# Side-chain replacements in a minibinder against a Bacteroidales pyrophosphokinase

The target is 2-amino-4-hydroxy-6-hydroxymethyldihydropteridine pyrophosphokinase from Bacteroidales, or possibly one domain of it: MNKALLCIGTNEDTETNLRLCHQLLNSSFGEISYSDTSVTTPYGAHYKNDFLNQLAVVYTDQDKEKVHLQLKSIERQMGRESHDKEKGIVKIDIDLVIWNDEVLKPADISRRYIADLLPSLKK

The starting design is a minibinder of 68 residues: SQEEDEAEARRLEAEARAATDPNEKGRILADLIILLEKMREALGGRPDATIDSLTRQYMQAIVAAFLQ

In silico complex, binder last:
């Protein structure tokens, strides 16, 4: 049994895209729970819209590499295009931040908005 | 000031030790790392052995809390 912390972000059609993301994540992972959401102003001038952010905890018997591929597949299913970043659009980003005892994204864990969402994770 | 930041770090560390909810403990530990980065900035942003060591310790504690 593996435990993962995910960070979810979207800055386009945010409520709709987050709802679709939940549907796909729930289909992919049998045991998943979500934090509250938060709205943040984007880092850097390139992004034009505020982000809707959320954390998720996944329990799975799948290995890290398969989970990573599933998250990328969900991003592609949601219509993420190669040129979206040039337009400042993030239809969906789903990052694997912690995997078991390994921190994959240490800079993300200590961001204020991620720290503030941690207490709202359900056990 | 540096003195105020050091006092706040001690307070947050005590709060983290007292926290029983792993997710709240994780938040407090993340706040400590954020405070350490503020202190590093006050030192000119240069590497600092004490700040680096504490950051590693707090990151390890976040993971331990996550696995609770």
């Amino acid at each position: 049994m593996n435990k993962a912390l995910l960070c979810i972000g979207t800055n386009e059609d945010t409520e709709t895209n987050l709802r679709l993301c939940h549907q796909l994540l729930n289909s992919s992972f049998g045991e998943i729970s979500y934090s509250d959401t938060s709205v943040t102003t984007p880092y850097g001038a390139h992004y034009k819209n505020d982000f809707l952010n959320q954390l998720a905890v996944v329990y799975t018997d799948q290995d890290k590499e398969k989970v990573h591929l599933q998250l990328k597949s969900i991003e592609r299913q949601m219509g993420r295009e190669s040129h979206d970043k040039e337009k400042g659009i993030v239809k969906i980003d789903i990052d694997l931040v912690i995997w078991n005892d390994e921190v994959l994204k240490p800079a993300d864990i200590s961001r204020r908005y991620i720290a503030d969402l941690l207490p709202s994770l359900k056990k | 000031s540096q003195e105020e930041d050091e006092a706040e770090a001690r307070r947050l560390e005590a709060e983290a030790r007292a926290a029983t909810d792993p997710n709240e403990k994780g938040r407090i530990l993340a706040d400590l790392i954020i405070l350490l980065e503020k202190m590093r900035e006050a030192l000119g942003g240069r590497p600092d052995a004490t700040i680096d060591s504490l950051t590693r310790q707090y990151m390890q504690a976040i993971v331990a809390a996550f696995l609770q």

The site on the target comprises strand residues (Lys3, Ala4, Leu5, Val57 and Ile98), a loop bearing Asn100, Asp101 and Val103, and a largely helical stretch from Pro106 to the terminal Lys123. This stretch mixes nonpolar residues, such as Ile109, Ala115 and Leu118, with the charged Arg112 and Asp116. The binder faces the site with its second and third helices.

All structures here are predicted, and every verdict on binding is computed from them, not measured. Each candidate makes a replacement in the current lead, the best binder so far, which at first is the starting design.

(1) The first candidate changes alanine 30 to glutamine in the second helix, where the alanine rests against target Ala115. It underperforms the starting design in silico by a wide margin. No reliable binding arrangement emerges, so crowding by the longer side chain is only a possible explanation.

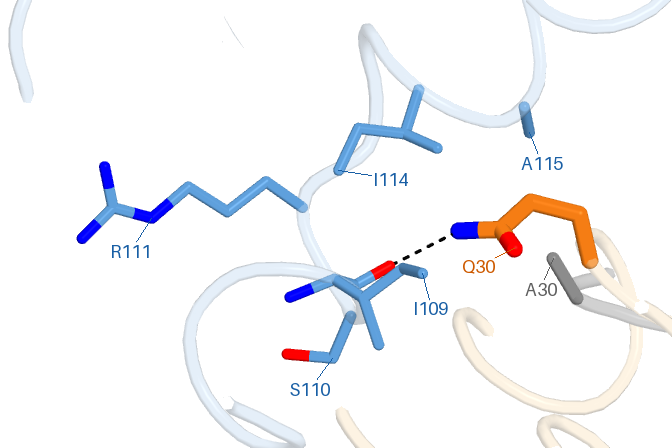
Alanine 30 to glutamine, with the old side chain in gray, the new one in orange, and target Ile109, Ser110, Arg111, Ile114 and Ala115 in blue. Only one of the repeated predictions is pictured each time, with dashes for its possible hydrogen bonds; the text follows the consensus of the predictions, so the two can differ.

(2) In the third helix, the replacement is phenylalanine 66 to serine. The phenylalanine lies against target Lys3, Ala4, Leu5 and Ile98, and its backbone hydrogen-bonds to Lys3. In silico, the candidate greatly underperforms the current lead. Its placement on the target is uncertain, plausibly because a small polar group cannot cover this largely nonpolar patch.

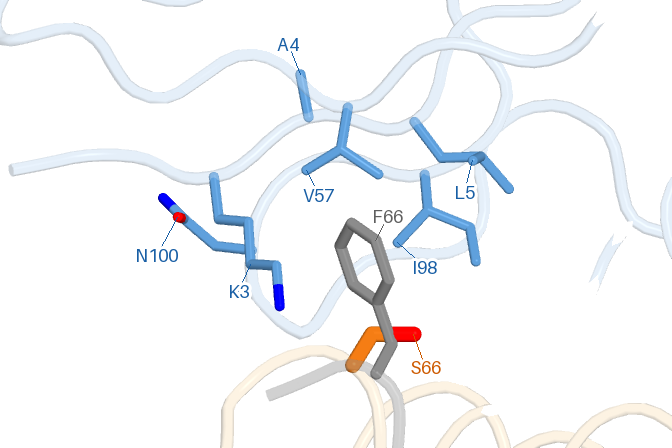
Phenylalanine 66 to serine, laid onto the earlier design's pose, with target Lys3, Ala4, Leu5 and Ile98.

(3) Changing phenylalanine 66 to valine offers the same strand residues a short, branched hydrocarbon. This candidate underperforms heavily in silico and cannot be placed with confidence. Nonpolar character alone seems insufficient to stand in for the ring.

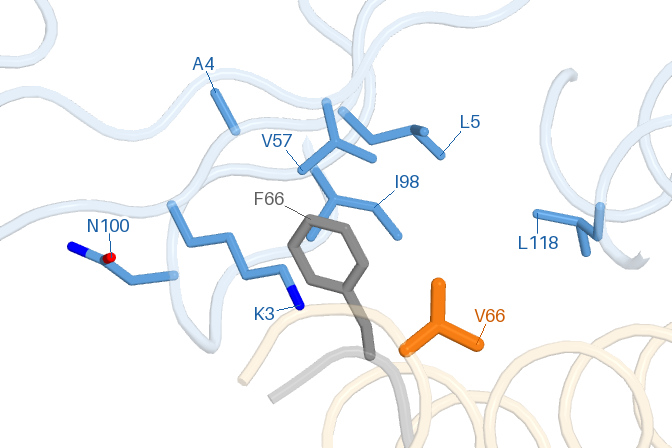
Phenylalanine 66 to valine, laid onto the earlier design's pose, with target Leu5, Val57 and Ile98.

(4) The replacement of isoleucine 62 to tryptophan enlarges a third-helix residue that touches target Ile109. The candidate roughly matches the current lead in silico and is not retained. Trp62 keeps that contact and also reaches target Leu118, suggesting that there is room for the ring but little net benefit from it.

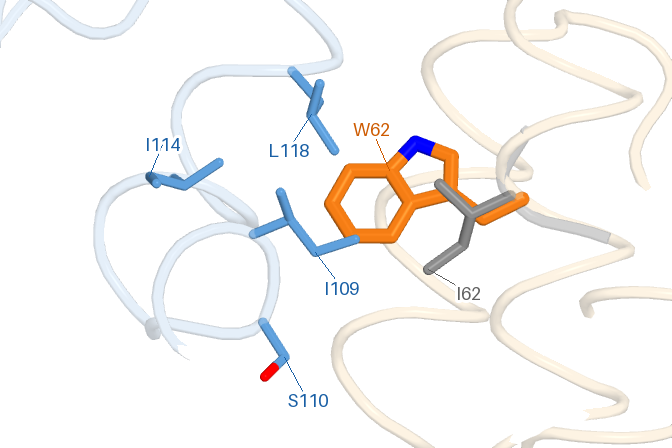
Isoleucine 62 to tryptophan, beside target Ile109, Ser110, Ile114 and Leu118.

(5) With phenylalanine 66 to leucine, a sizeable aliphatic group takes the place of the ring that covers target Lys3, Ala4, Leu5 and Ile98. The result underperforms severely in silico, and the prediction yields no trustworthy complex. Taken with serine and valine, leucine suggests that this patch needs the reach or flat shape of the ring.

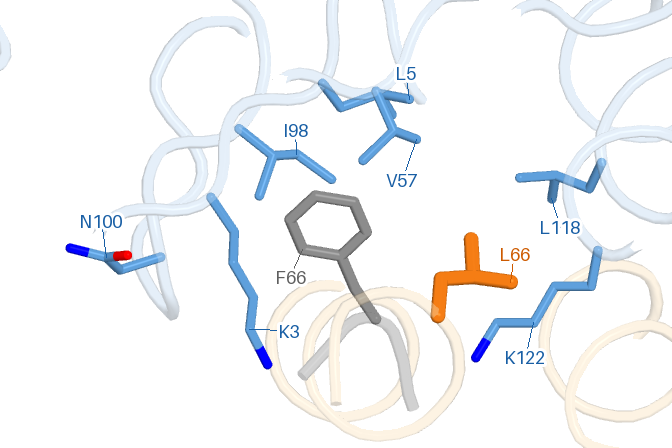
Phenylalanine 66 to leucine, near target Lys3, Leu5, Val57 and Ile98.

(6) This candidate changes alanine 65 to tryptophan, at a third-helix position with no consistent target contact. It outperforms the starting design in silico and becomes the current lead. Trp65 lies against target Leu118, Leu121 and Lys122, with a backbone hydrogen bond to Lys122. The binder shifts, bringing its Ile33 and Ile34 onto target Ala115 and its Glu37 onto target Arg112, while its Asn23 and Arg27 lose contacts. Burial of nonpolar surface by the indole probably helps, although the shift may also contribute.

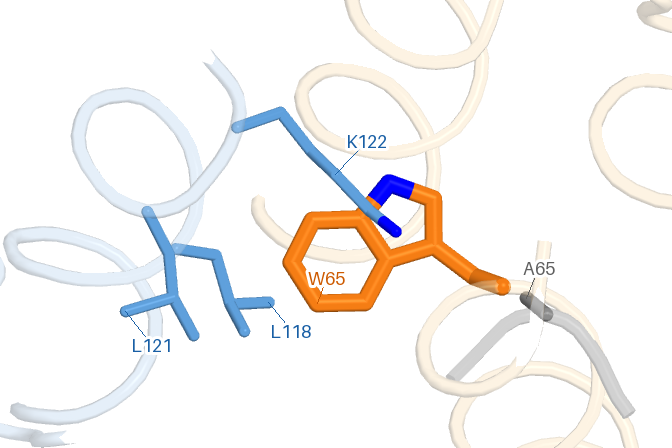
Alanine 65 to tryptophan, with target Leu118, Leu121 and Lys122.

(7) Alanine 30 to glutamine is now tried in the Trp65 design, where the alanine still meets target Ala115. In silico it underperforms the current lead. Gln30 touches target Ala115 and Asp116, and binder Glu37 gains a salt bridge to target Arg112. However, binder Arg40 and Tyr58 lose their hydrogen bonds to the target backbone at Ser110 and Ile109, as though the added length disturbs the surrounding fit.

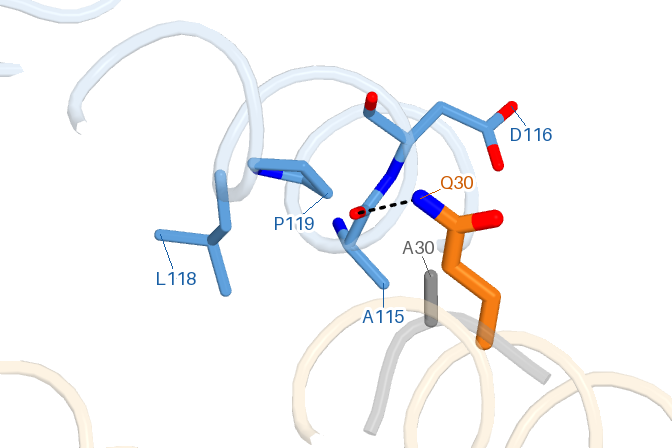
Alanine 30 to glutamine, with target Ala115, Asp116, Leu118 and Pro119.

(8) Isoleucine 34 to arginine puts a positive charge on the second helix, where the isoleucine contacts target Arg112 and Ala115. The candidate outperforms the current lead in silico, and Arg34 is carried forward with Trp65. The arginine stays against Ala115 and forms a salt bridge with target Asp116, while binder Trp65 exchanges target Lys122 for Lys123. The likely advantage is a side chain that can both pack and pair with an exposed carboxylate.

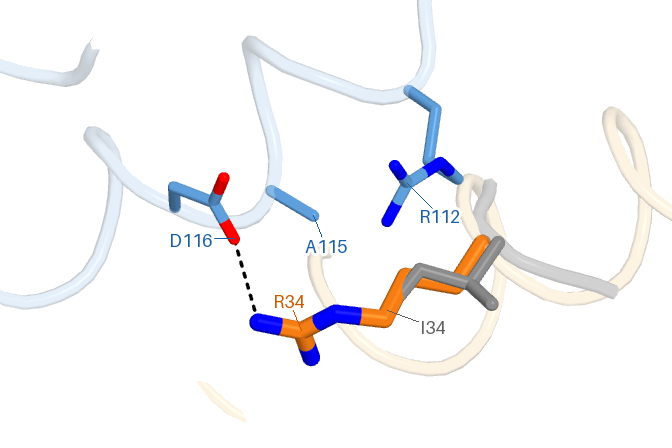
Isoleucine 34 to arginine, beside target Arg112, Ala115 and Asp116.

(9) With Arg34 and Trp65 in the binder, alanine 30 to glutamine again lengthens the residue facing target Ala115. This candidate underperforms markedly in silico. Gln30 keeps that contact and hydrogen-bonds to target Asp116, but binder Ile33 and Arg34 leave Ala115, and Arg34 approaches the like charge of target Arg112. The new bond apparently cannot repay the disruption around it.

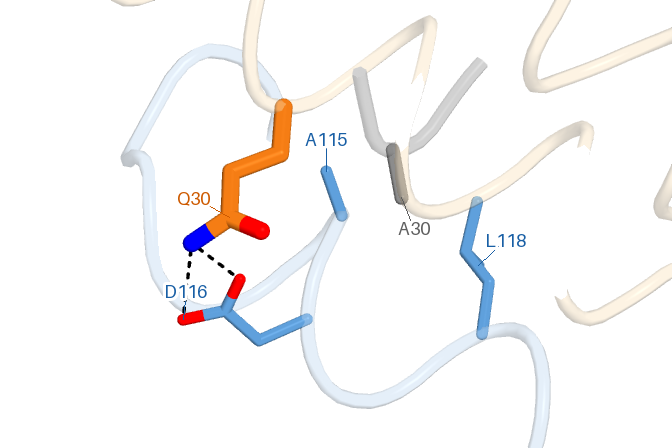
Alanine 30 to glutamine, with target Ala115, Asp116 and Leu118.

(10) Changing isoleucine 62 to valine removes one carbon from a side chain that now touches target Ile109 and Leu118. In silico the candidate underperforms by a large margin. Val62 keeps both partners, but binder Arg34 moves from target Ala115 toward Arg112, and binder Arg40 loses its bond to target Ser110. Looser packing may unsettle the wider interface, though the local contacts do not explain so large an effect.

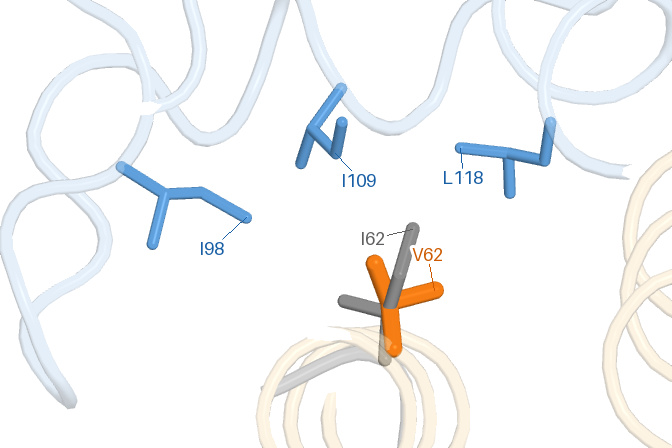
Isoleucine 62 to valine, among target Ile98, Ile109 and Leu118.

(11) Isoleucine 62 to leucine keeps the volume facing target Ile109 and Leu118 but moves the branch point. It substantially underperforms the current lead in silico. Leu62 retains these contacts and adds target Ile98, while binder Trp65 trades target Lys123 for Lys122 and binder Arg40 loses its bond to target Ser110. Since tryptophan is tolerated here in the starting design, shape seems a likelier cause than a simple size limit.

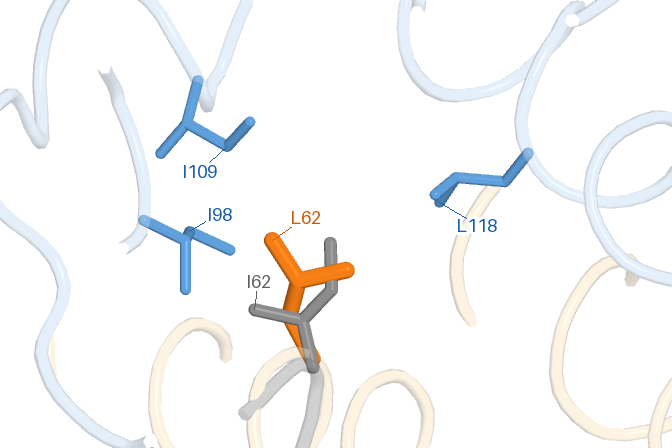
Isoleucine 62 to leucine, among target Ile98, Ile109 and Leu118.

(12) The next replacement, tryptophan 65 to alanine, restores the original residue at a position touching target Leu118, Leu121 and Lys123. The candidate underperforms sharply in silico. Ala65 only grazes Lys123, and binder Arg34, Glu37 and Arg40 also lose contacts. The indole thus appears to help seat the binder beyond its own patch.

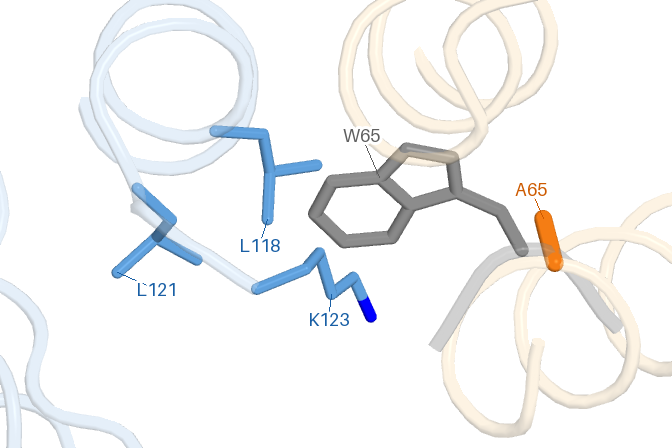
Tryptophan 65 to alanine, with target Leu118, Leu121 and Lys123.

(13) Threonine 55 to isoleucine alters a third-helix residue that only brushes target Ser110. Against the current lead, it greatly underperforms in silico. Ile55 finds no lasting partner on the target, binder Arg40 loses its bond to Ser110, and binder Trp65 moves from target Lys123 to Lys122. The cause is not evident from the contacts at position 55 and may be indirect.

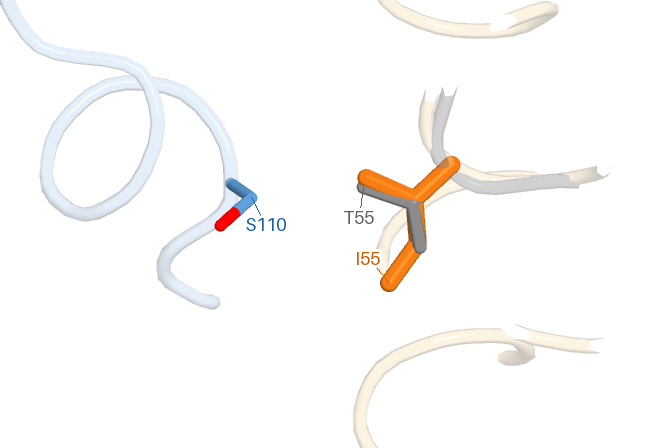
Threonine 55 to isoleucine, near target Ser110.

(14) Glycine 26 to leucine adds a side chain early in the second helix, where the glycine scarcely reaches target Leu118. The candidate underperforms in silico. Leu26 makes only glancing contact with target Ala115 and Leu118, and the binder shifts, drawing its Ala30 and Ile33 off Ala115 and placing its Arg27 near the positive target Arg112. Leucine may be too bulky for this gap.

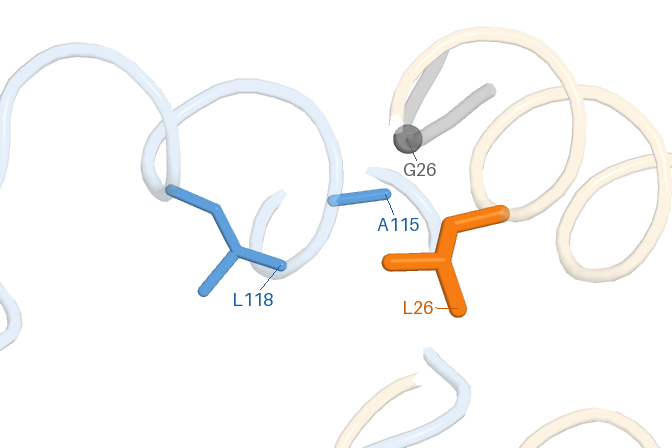
Glycine 26 to leucine, with the old binder laid onto the new pose beside target Ala115 and Leu118.

(15) Alanine 30 to methionine substitutes a flexible nonpolar chain for the methyl group on target Ala115. In silico, this design underperforms the current lead by far. Met30 touches target Ala115 and Asp116, but binder Ile33 and Arg34 lose Ala115, and Arg34 nears target Arg112. The resemblance to glutamine points to size, more than polarity, as the difficulty.

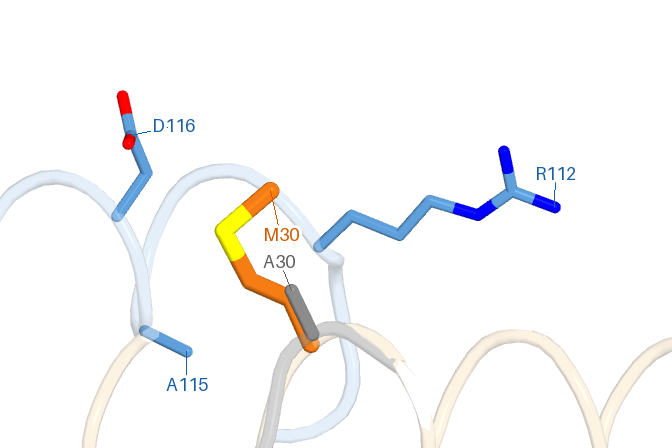
Alanine 30 to methionine, with the old binder laid onto the new pose beside target Arg112, Ala115 and Asp116.

(16) On the third helix, methionine 59 to tyrosine changes a residue nestled against target Val103, Pro106 and Ile109. The candidate underperforms heavily in silico. Tyr59 touches Pro106 and hydrogen-bonds to its backbone, but gives up Val103 and Ile109. A rigid ring probably follows this nonpolar surface less well than methionine does.

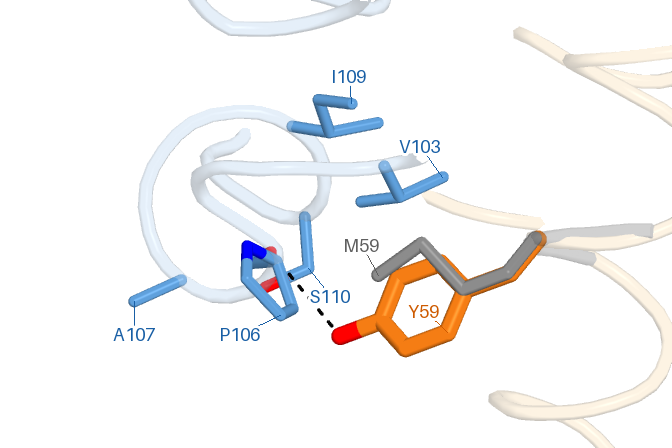
Methionine 59 to tyrosine, with target Val103, Pro106 and Ile109.

(17) Glycine 26 to serine places a small polar side chain where the glycine has only marginal contact with target Leu118. This candidate outperforms the current lead in silico and succeeds it. Binder Ser26 and Leu29 now both rest on Leu118, binder Ile33 exchanges target Ser110 for Ile114, and binder Tyr58 settles against target Ile109. Serine plausibly fills a space too narrow for leucine, and may also steady the helix relative to glycine.

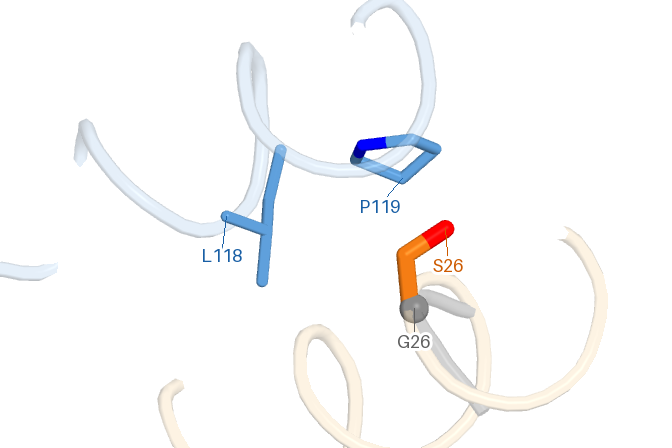
Glycine 26 to serine, beside target Leu118 and Pro119.

The best design overall is candidate 17, which combines alanine 65 to tryptophan, isoleucine 34 to arginine and glycine 26 to serine. It far outperforms the starting design in silico, and its interface is predicted with confidence.

Its sequence is: SQEEDEAEARRLEAEARAATDPNEKSRILADLIRLLEKMREALGGRPDATIDSLTRQYMQAIVAWFLQ

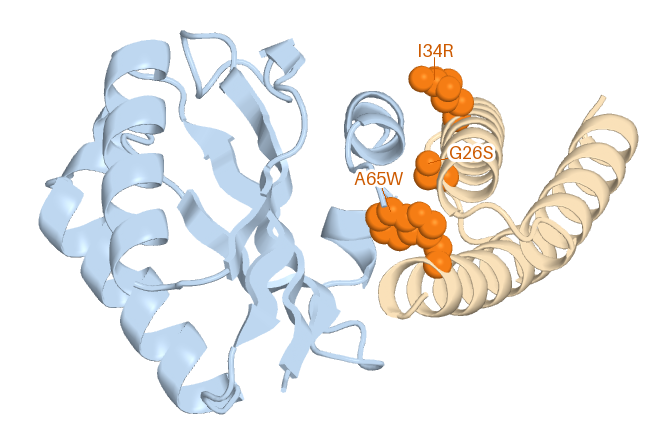
The whole final complex, with the target in pale blue, the binder in pale orange, and side chains that differ from the start as orange spheres.

Against this target, the predictions favor a binder whose third helix presents a closely fitted nonpolar face. Binder Phe66 covers the target strands around Leu5, Val57 and Ile98, and a large aromatic residue at position 65 covers target Leu118 and Leu121. Flexible methionine at position 59 suits target Val103, Pro106 and Ile109, while isoleucine at position 62 spans target Ile109 and Leu118.

On the second helix, the predictions favor small residues where the chains approach closely: serine at position 26 against target Leu118, and alanine at position 30 against target Ala115. Arginine at position 34 adds a charge complementary to target Asp116.

The changes to avoid, on the same computed evidence, are long side chains at binder positions 26 and 30, smaller nonaromatic residues at 66, alanine at 65, valine or leucine at 62, tyrosine at 59 and isoleucine at 55. Even a conservative replacement can weaken predicted binding, and a new hydrogen bond appears to be a poor exchange for established nonpolar packing.